# A minibinder against a bacterial DUF2922 protein

The target surface covered by this 72-residue minibinder consisted of one face of a helix, the loops at either end and part of the neighbouring strands. It was largely hydrophobic, with lysines offering partners for acidic side chains. The target was a bacterial DUF2922 domain-containing protein, which the binder met with a four-stranded sheet.

Target sequence: MAITTTLRMSFRNQAGKTVSISLDNPKAGLTSAAVEAAMDLMIAKNIFTTSGGDLVSKYDAKLISTDTTDLYNPPA

Starting binder: DYYKDIDVEVKLDDNDIFIFMESSKTVSKKLAKKIAKRYVKRYAKKYGKDLMGIVIYRFNNKAGVFQVDADD

Structure prediction before any mutation:
Amino acid sequence: MAITTTLRMSFRNQAGKTVSISLDNPKAGLTSAAVEAAMDLMIAKNIFTTSGGDLVSKYDAKLISTDTTDLYNPPA
Amino acid sequence: DYYKDIDVEVKLDDNDIFIFMESSKTVSKKLAKKIAKRYVKRYAKKYGKDLMGIVIYRFNNKAGVFQVDADD
């Protein structure tokens, strides 16, 4: 049994579209406050460019977990 | 701190250290993690506590985010 987790940070761009930037396998201890601060800084630094322009506001942030269960594993 | 083609800016916020990396050149994730880990280790020692490194980068117009800690 394997669980993988991704933090999906979603923003609105200048065109009004929702775009996402993801952090794979977030480490334990990542708080909602740290995520909000990271997203604010991602907007302020303006280093992300989308087809609809710059990021202008936070939309949401979600931890997305996928539970993978192996029903067959090849021999080692 | 001394990689001439990579600009690094650091901001500490509670138990998180935000590391902004920017370069006009492509930088491998392995190298970026190595550089970021050095800053995490330095600041964790300076402040006597564990810090979560959150790296926000733009290399050759490709942007992303990843985490590091002192032991990675």

All structures and binding outcomes here were computer predictions, not measurements. Each mutant was made from, and compared with, the parent sequence, meaning the best design up to that point. Mutations always refer to the binder.

## The C-terminal loop and strands 3 and 4

The binder was changed by D69F in its C-terminal loop, and predicted binding was impaired. D69 had rested against target K27 and formed a salt bridge with it. The mutant could not be placed reliably on the target, plausibly because phenylalanine offered the lysine no opposite charge. D69 was kept.

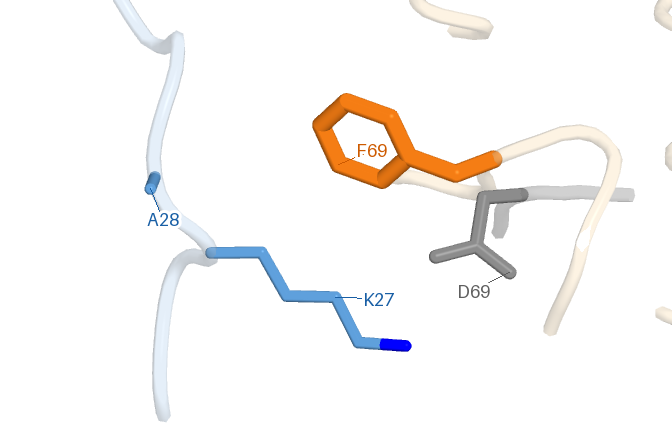
D69F beside target K27 and A28, with the old side chain in gray, the new one in orange and target residues in blue. Each close-up shows one of several predicted models, with close polar atoms joined by dashes; the text counts only contacts that most of the models share.

Taken alone, V65T in strand 4 was expected to bind less tightly than the parent sequence. V65 had lain against target L23, and no dependable complex emerged with threonine. The two side chains are similar in size, so the likely cost was a hydroxyl replacing a methyl at a hydrophobic contact. Valine stayed.

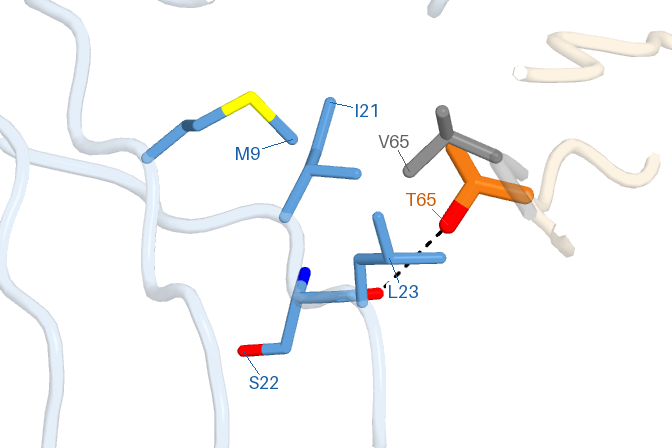
V65T with target M9, I21, S22 and L23.

The binder carrying K11Y in strand 1 and I56W in strand 3 underperformed the parent sequence in predicted binding and was dropped. K11 had only grazed target L41, whereas I56 had nestled among target M42, I47 and F48. Tryptophan may have been too bulky there, but the mutant's placement was uncertain and neither mutation was tested alone.

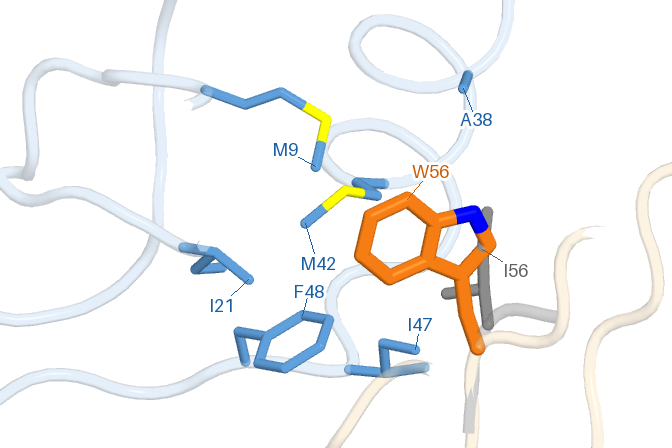
I56W among target residues including A38, M42, I47 and F48.

Y57D in strand 3 and D72W at the C-terminus rendered the binder less sticky toward the target in the model, and neither was kept. Y57 had brushed target I47, and D72 had formed a salt bridge with target K27. No trustworthy binding mode was found. Losing that charge pair could have hurt, as could putting aspartate, a poor strand former, into the sheet.

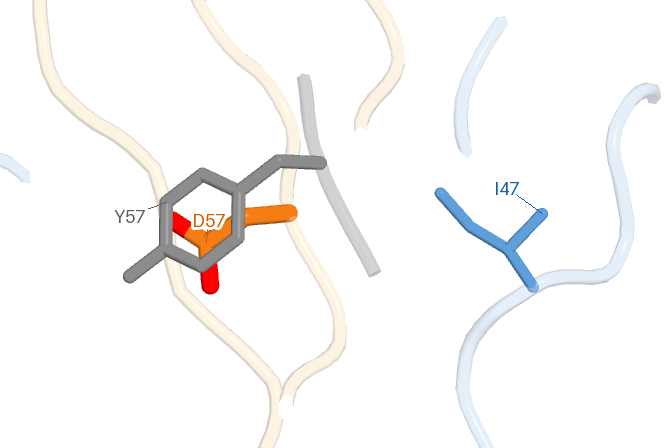
Y57D near target I47.

The mutation M52W in strand 3 had about no net effect on predicted binding. Methionine had touched target K27, and tryptophan also reached target L23 and L30. Its neighbours adjusted: binder V65 traded target L23 for I21, while binder Q67 stopped packing against target K27 and gained a hydrogen bond to the backbone of target N25. Gains and losses apparently cancelled, and M52 remained.

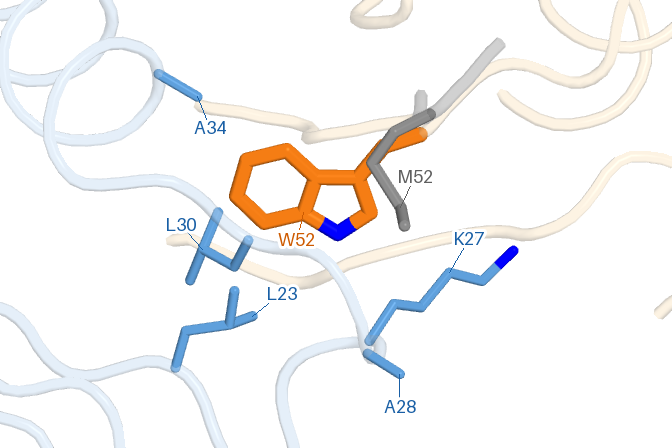
M52W with target L23, K27, A28, L30 and A34.

By itself, G53A in strand 3 was predicted to bind more tightly than the parent sequence, and it was carried forward. Neither residue made lasting contact with the target, but the adjacent binder I54 now met target A38. Alanine is less flexible than glycine and may have steadied the strand, helping its neighbour settle against the helix.

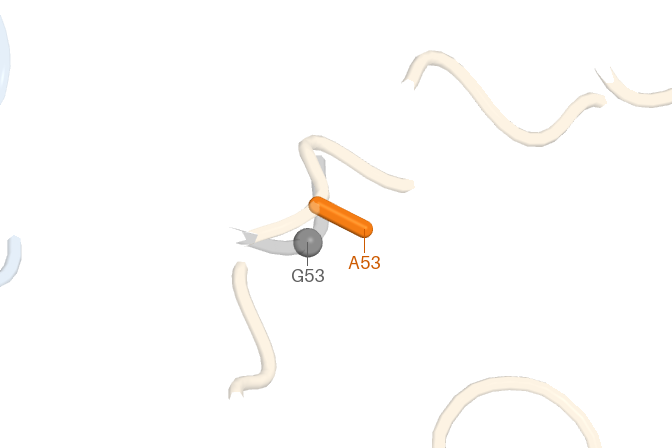
G53A, with no target residue close enough to draw.

## The sheet against the target helix and its flanking loops

With F20W in strand 2 and R58Y in strand 3, the binder fell far short of the parent sequence in predicted binding. F20 had leaned on target L41 and K45, while R58 had packed against target I47 and hydrogen-bonded to its backbone. The mutant had no well-defined position on the target and was discarded. Crowding by tryptophan, loss of the arginine's hydrogen bond, or both may have been responsible.

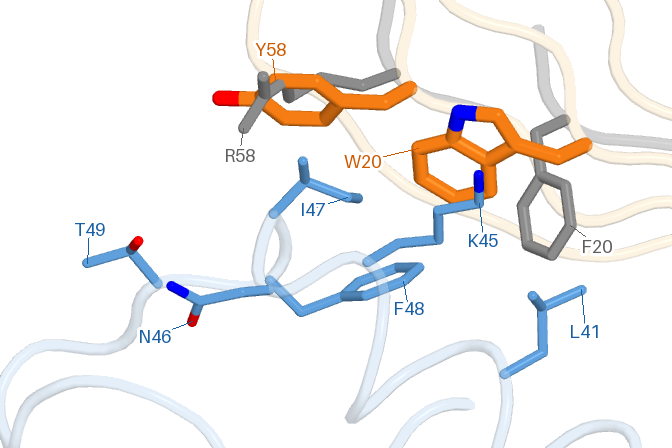
F20W and R58Y with target L41 and the stretch from K45 to T49.

E9I in strand 1 together with F20Y lowered the binder's modelled affinity, and both were left behind. The salt bridge from E9 to target K45 gave way to a glancing contact from isoleucine. Tyrosine still met target K45 but touched I47 in place of L41. The lost charge pair was a plausible cause, although the added hydroxyl could also have mattered.

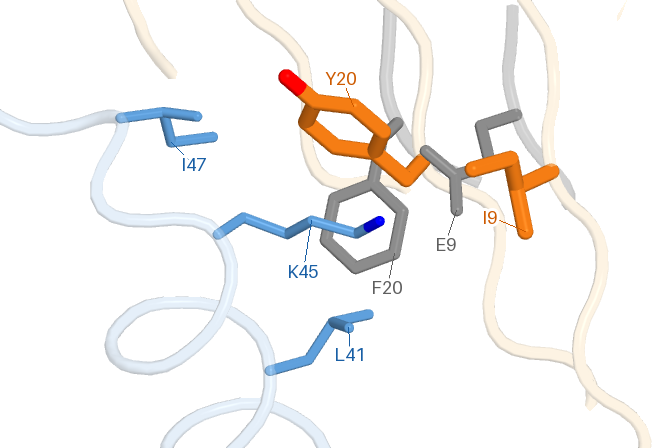
F20Y and E9I with target L41, K45 and I47.

The binder was changed by R58K and, in strand 4, Q67H, and weaker predicted binding followed. Lysine preserved the arginine's packing and backbone hydrogen bond at target I47. Histidine kept the glutamine's contacts with target L23 and K27 and added N25 and P26, while its hydrogen bond went to the target backbone at N25 instead of K27. These contacts did not readily explain the decline, and the parent sequence stood.

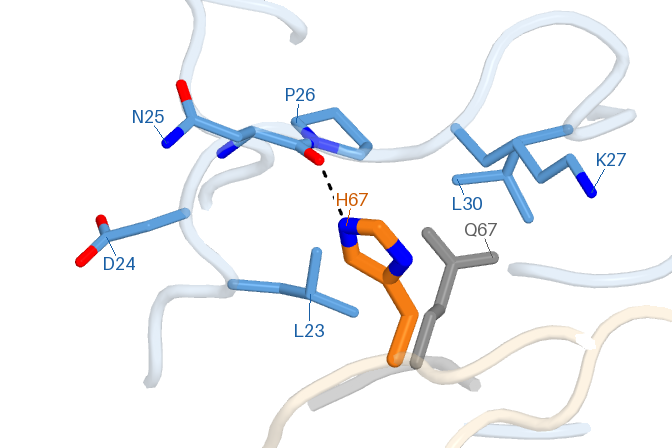
Q67H with target L23, D24, N25, P26, K27 and L30.

Taken together, K11I and D13K in strand 1 were expected to give tighter binding, and both entered the parent sequence. Isoleucine settled against target L41, which lysine had only skimmed. Position 13 remained at the fringe of target A37. A branched hydrophobic residue suits both a strand and a leucine partner, but the charge reversal at position 13 may have contributed too.

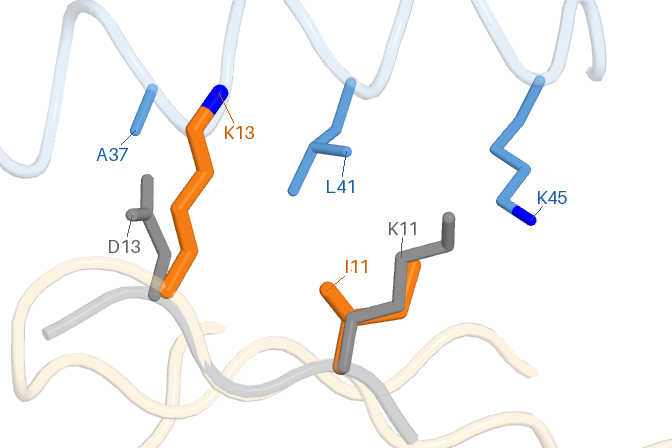
K11I and D13K with target A37, L41 and K45.

The mutant carrying V10P, F20I and Q67M outperformed the parent sequence in computed binding, and all three were adopted. Position 10, in strand 1, made no steady target contact before or after. I20 kept the contact with target K45 and exchanged L41 for I47. M67 gave up the glutamine's hydrogen bond but extended its packing from target L23 and K27 to P26 and L30, a largely nonpolar patch suited to a flexible hydrophobic side chain. Elsewhere, binder R58 gained a hydrogen bond to the backbone of target N46, and binder D69 ceased packing against target K27. The improvement could not be assigned to any one mutation.

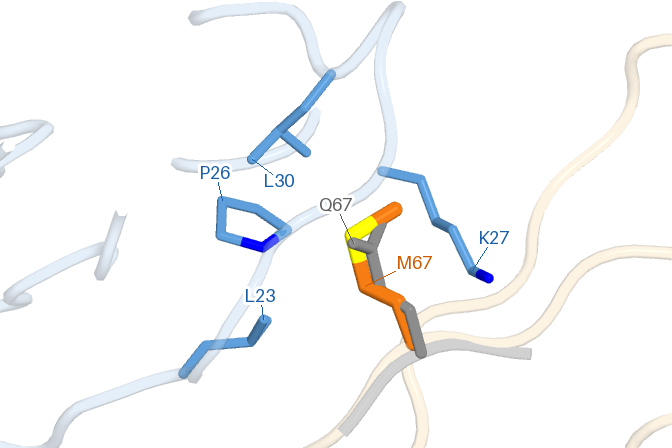
Q67M with target L23, P26, K27 and L30.

## Strands 1 and 2 and their surroundings

D16N and E22I, both in strand 2, left the binder far less sticky in the prediction and were rejected. D16 had rested on target A34 and E22 had just reached target I47, but neither replacement held a contact. Binder F18 also lost target A37, A38 and L41, while binder K13 and V65 picked up target A37 and M9, respectively. This suggested that the sheet had shifted, pulling the aromatic ring off the helix.

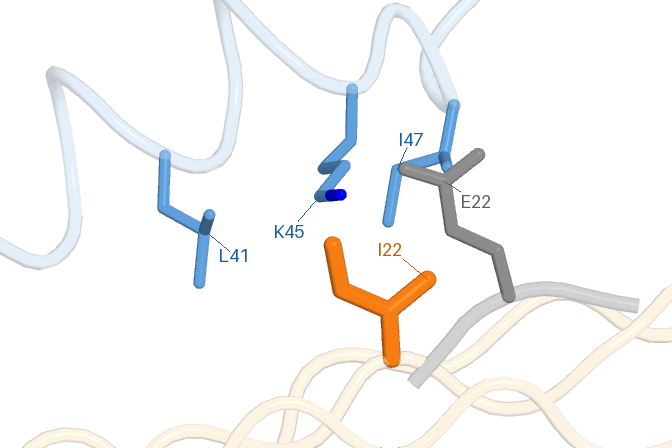
E22I with target L41, K45 and I47, the old binder laid onto the new pose.

The binder received D5G in a loop, F18Y in strand 2 and M52L in strand 3, and predicted binding suffered. Position 5 had no lasting target contact either way, and L52 touched target K27 and G29 as methionine had. Y18 retained target A37, A38 and L41 but lost A34. Its hydroxyl may have suited this nonpolar face poorly, though the other mutations could not be ruled out. None was kept.

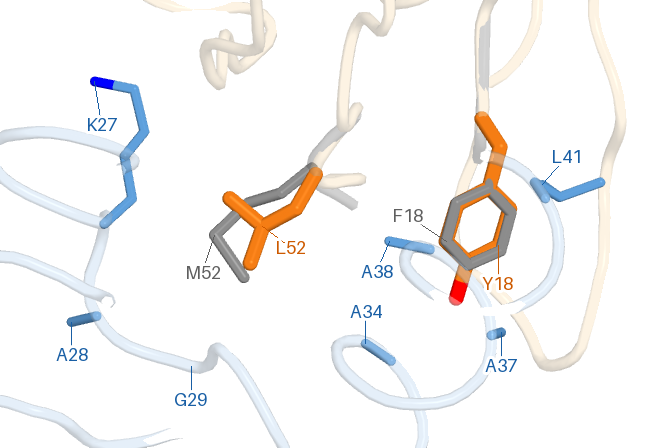
F18Y and M52L with target residues including K27, G29, A34, A37, A38 and L41.

On its own, I11P was predicted to bind far less tightly than the parent sequence, so I11 stayed. The contact with target L41 vanished, and the changes spread: binder I20 lost target I47, binder M67 lost target K27, and binder R58 lost its hydrogen bond to target N46. A new salt bridge from binder D7 to target K45 did not compensate, nor did packing of binder E22 and M52 against target I47 and L30, respectively. Proline lacks a backbone NH and probably distorted the strand here, although it had been tolerated at position 10.

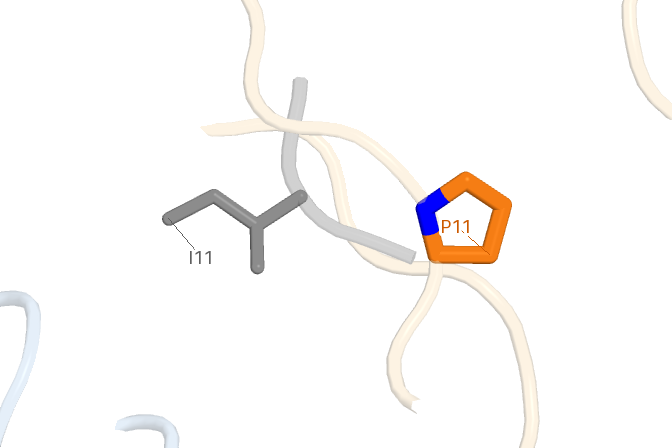
I11P, with the old binder laid onto the new pose and no target residue near enough to draw.

## The binder's helix and loops, and the site around target K45

The binder carrying K4P in a loop and K45R in its own helix roughly matched the parent sequence in predicted binding. Neither position engaged the target steadily before or after, which fitted the neutral result. The mutations were not carried forward.

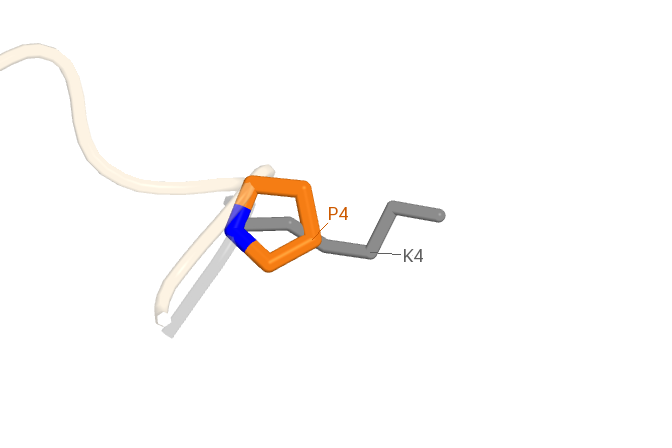
K4P, with no target residue within drawing range.

E9S and I20D, in strands 1 and 2, sharply reduced modelled affinity and were discarded. Serine gave up the salt bridge to target K45. D20 formed its own bridge to that lysine and still packed against it, but lost the isoleucine's contact with target I47. Binder R58 also lost its hydrogen bonds to the backbone of target N46 and I47, while binder D69 regained packing against target K27. Moving the negative charge to position 20 apparently could not replace an acid and a hydrophobic residue working side by side.

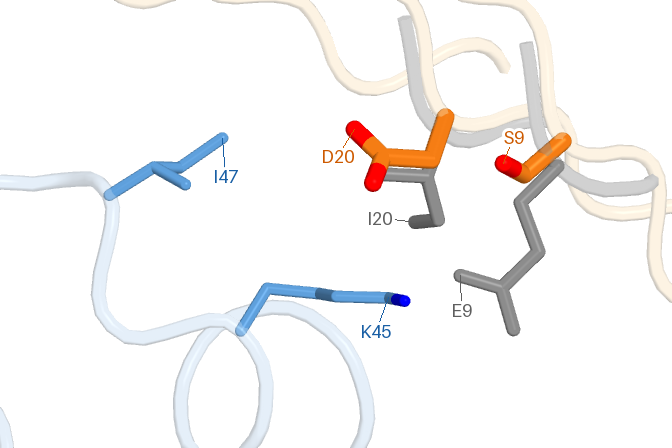
I20D and E9S with target K45 and I47.

The binder was changed by K25L in a loop and A44E in its helix, and predicted binding was enhanced. Both were kept. Neither position made steady contact with the target before or after, so the contacts did not explain the gain.

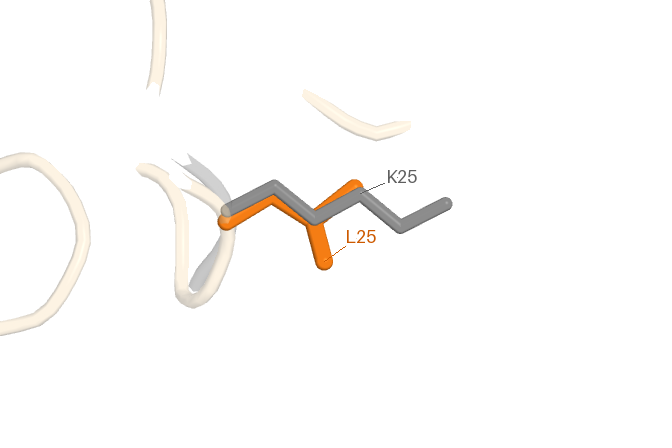
K25L, with no target residue close enough to draw.

## The whole interface

That mutant was the best design overall, carrying V10P, K11I, D13K, F20I, K25L, A44E, G53A and Q67M. Its predicted binding was far better than the starting binder's, and its interface was modelled with confidence.

Final binder: DYYKDIDVEPILKDNDIFIIMESSLTVSKKLAKKIAKRYVKRYEKKYGKDLMAIVIYRFNNKAGVFMVDADD

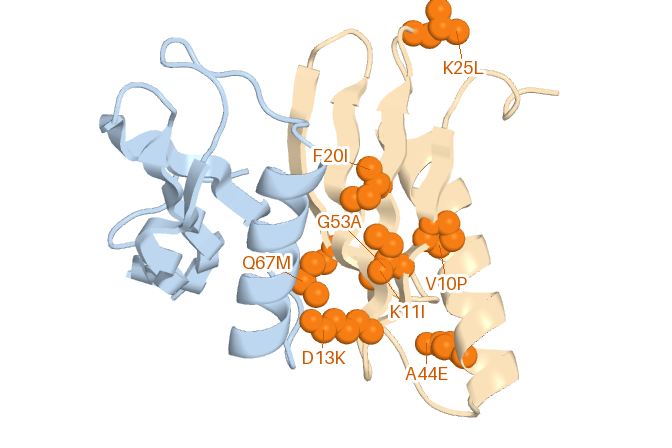
The final complex, with the target in pale blue, the binder in pale orange and side chains that differ from the start as orange spheres.

The predictions favored a sheet with a hydrophobic face. Along the target helix, binder F18 covered target A34, A37, A38 and L41, supported by binder I11 on target L41, I54 on target A38 and D16 on target A34. Binder I20, I56 and A63 gathered around target I47, with the last two also reaching target F48. On the other side, binder V65 and M67 met target L23, and binder M52 and M67 lay along the loop containing target K27.

Around that face, the predictions favored acidic partners for the target's lysines: binder E9 for target K45, and binder D69 and D72 for target K27. Arginine at binder position 58 supplied hydrogen bonds to the backbone of target N46 and I47, and alanine was preferred to glycine at binder position 53.

The changes most clearly disfavored were proline at binder position 11, polar threonine at 65 and phenylalanine in place of the acid at 69. With less certainty, because they came with other mutations, the predictions also argued against tryptophan at 20 or 56, tyrosine at 18 or 20, aspartate at 20, and removing the acids at 9, 16, 22 or 72.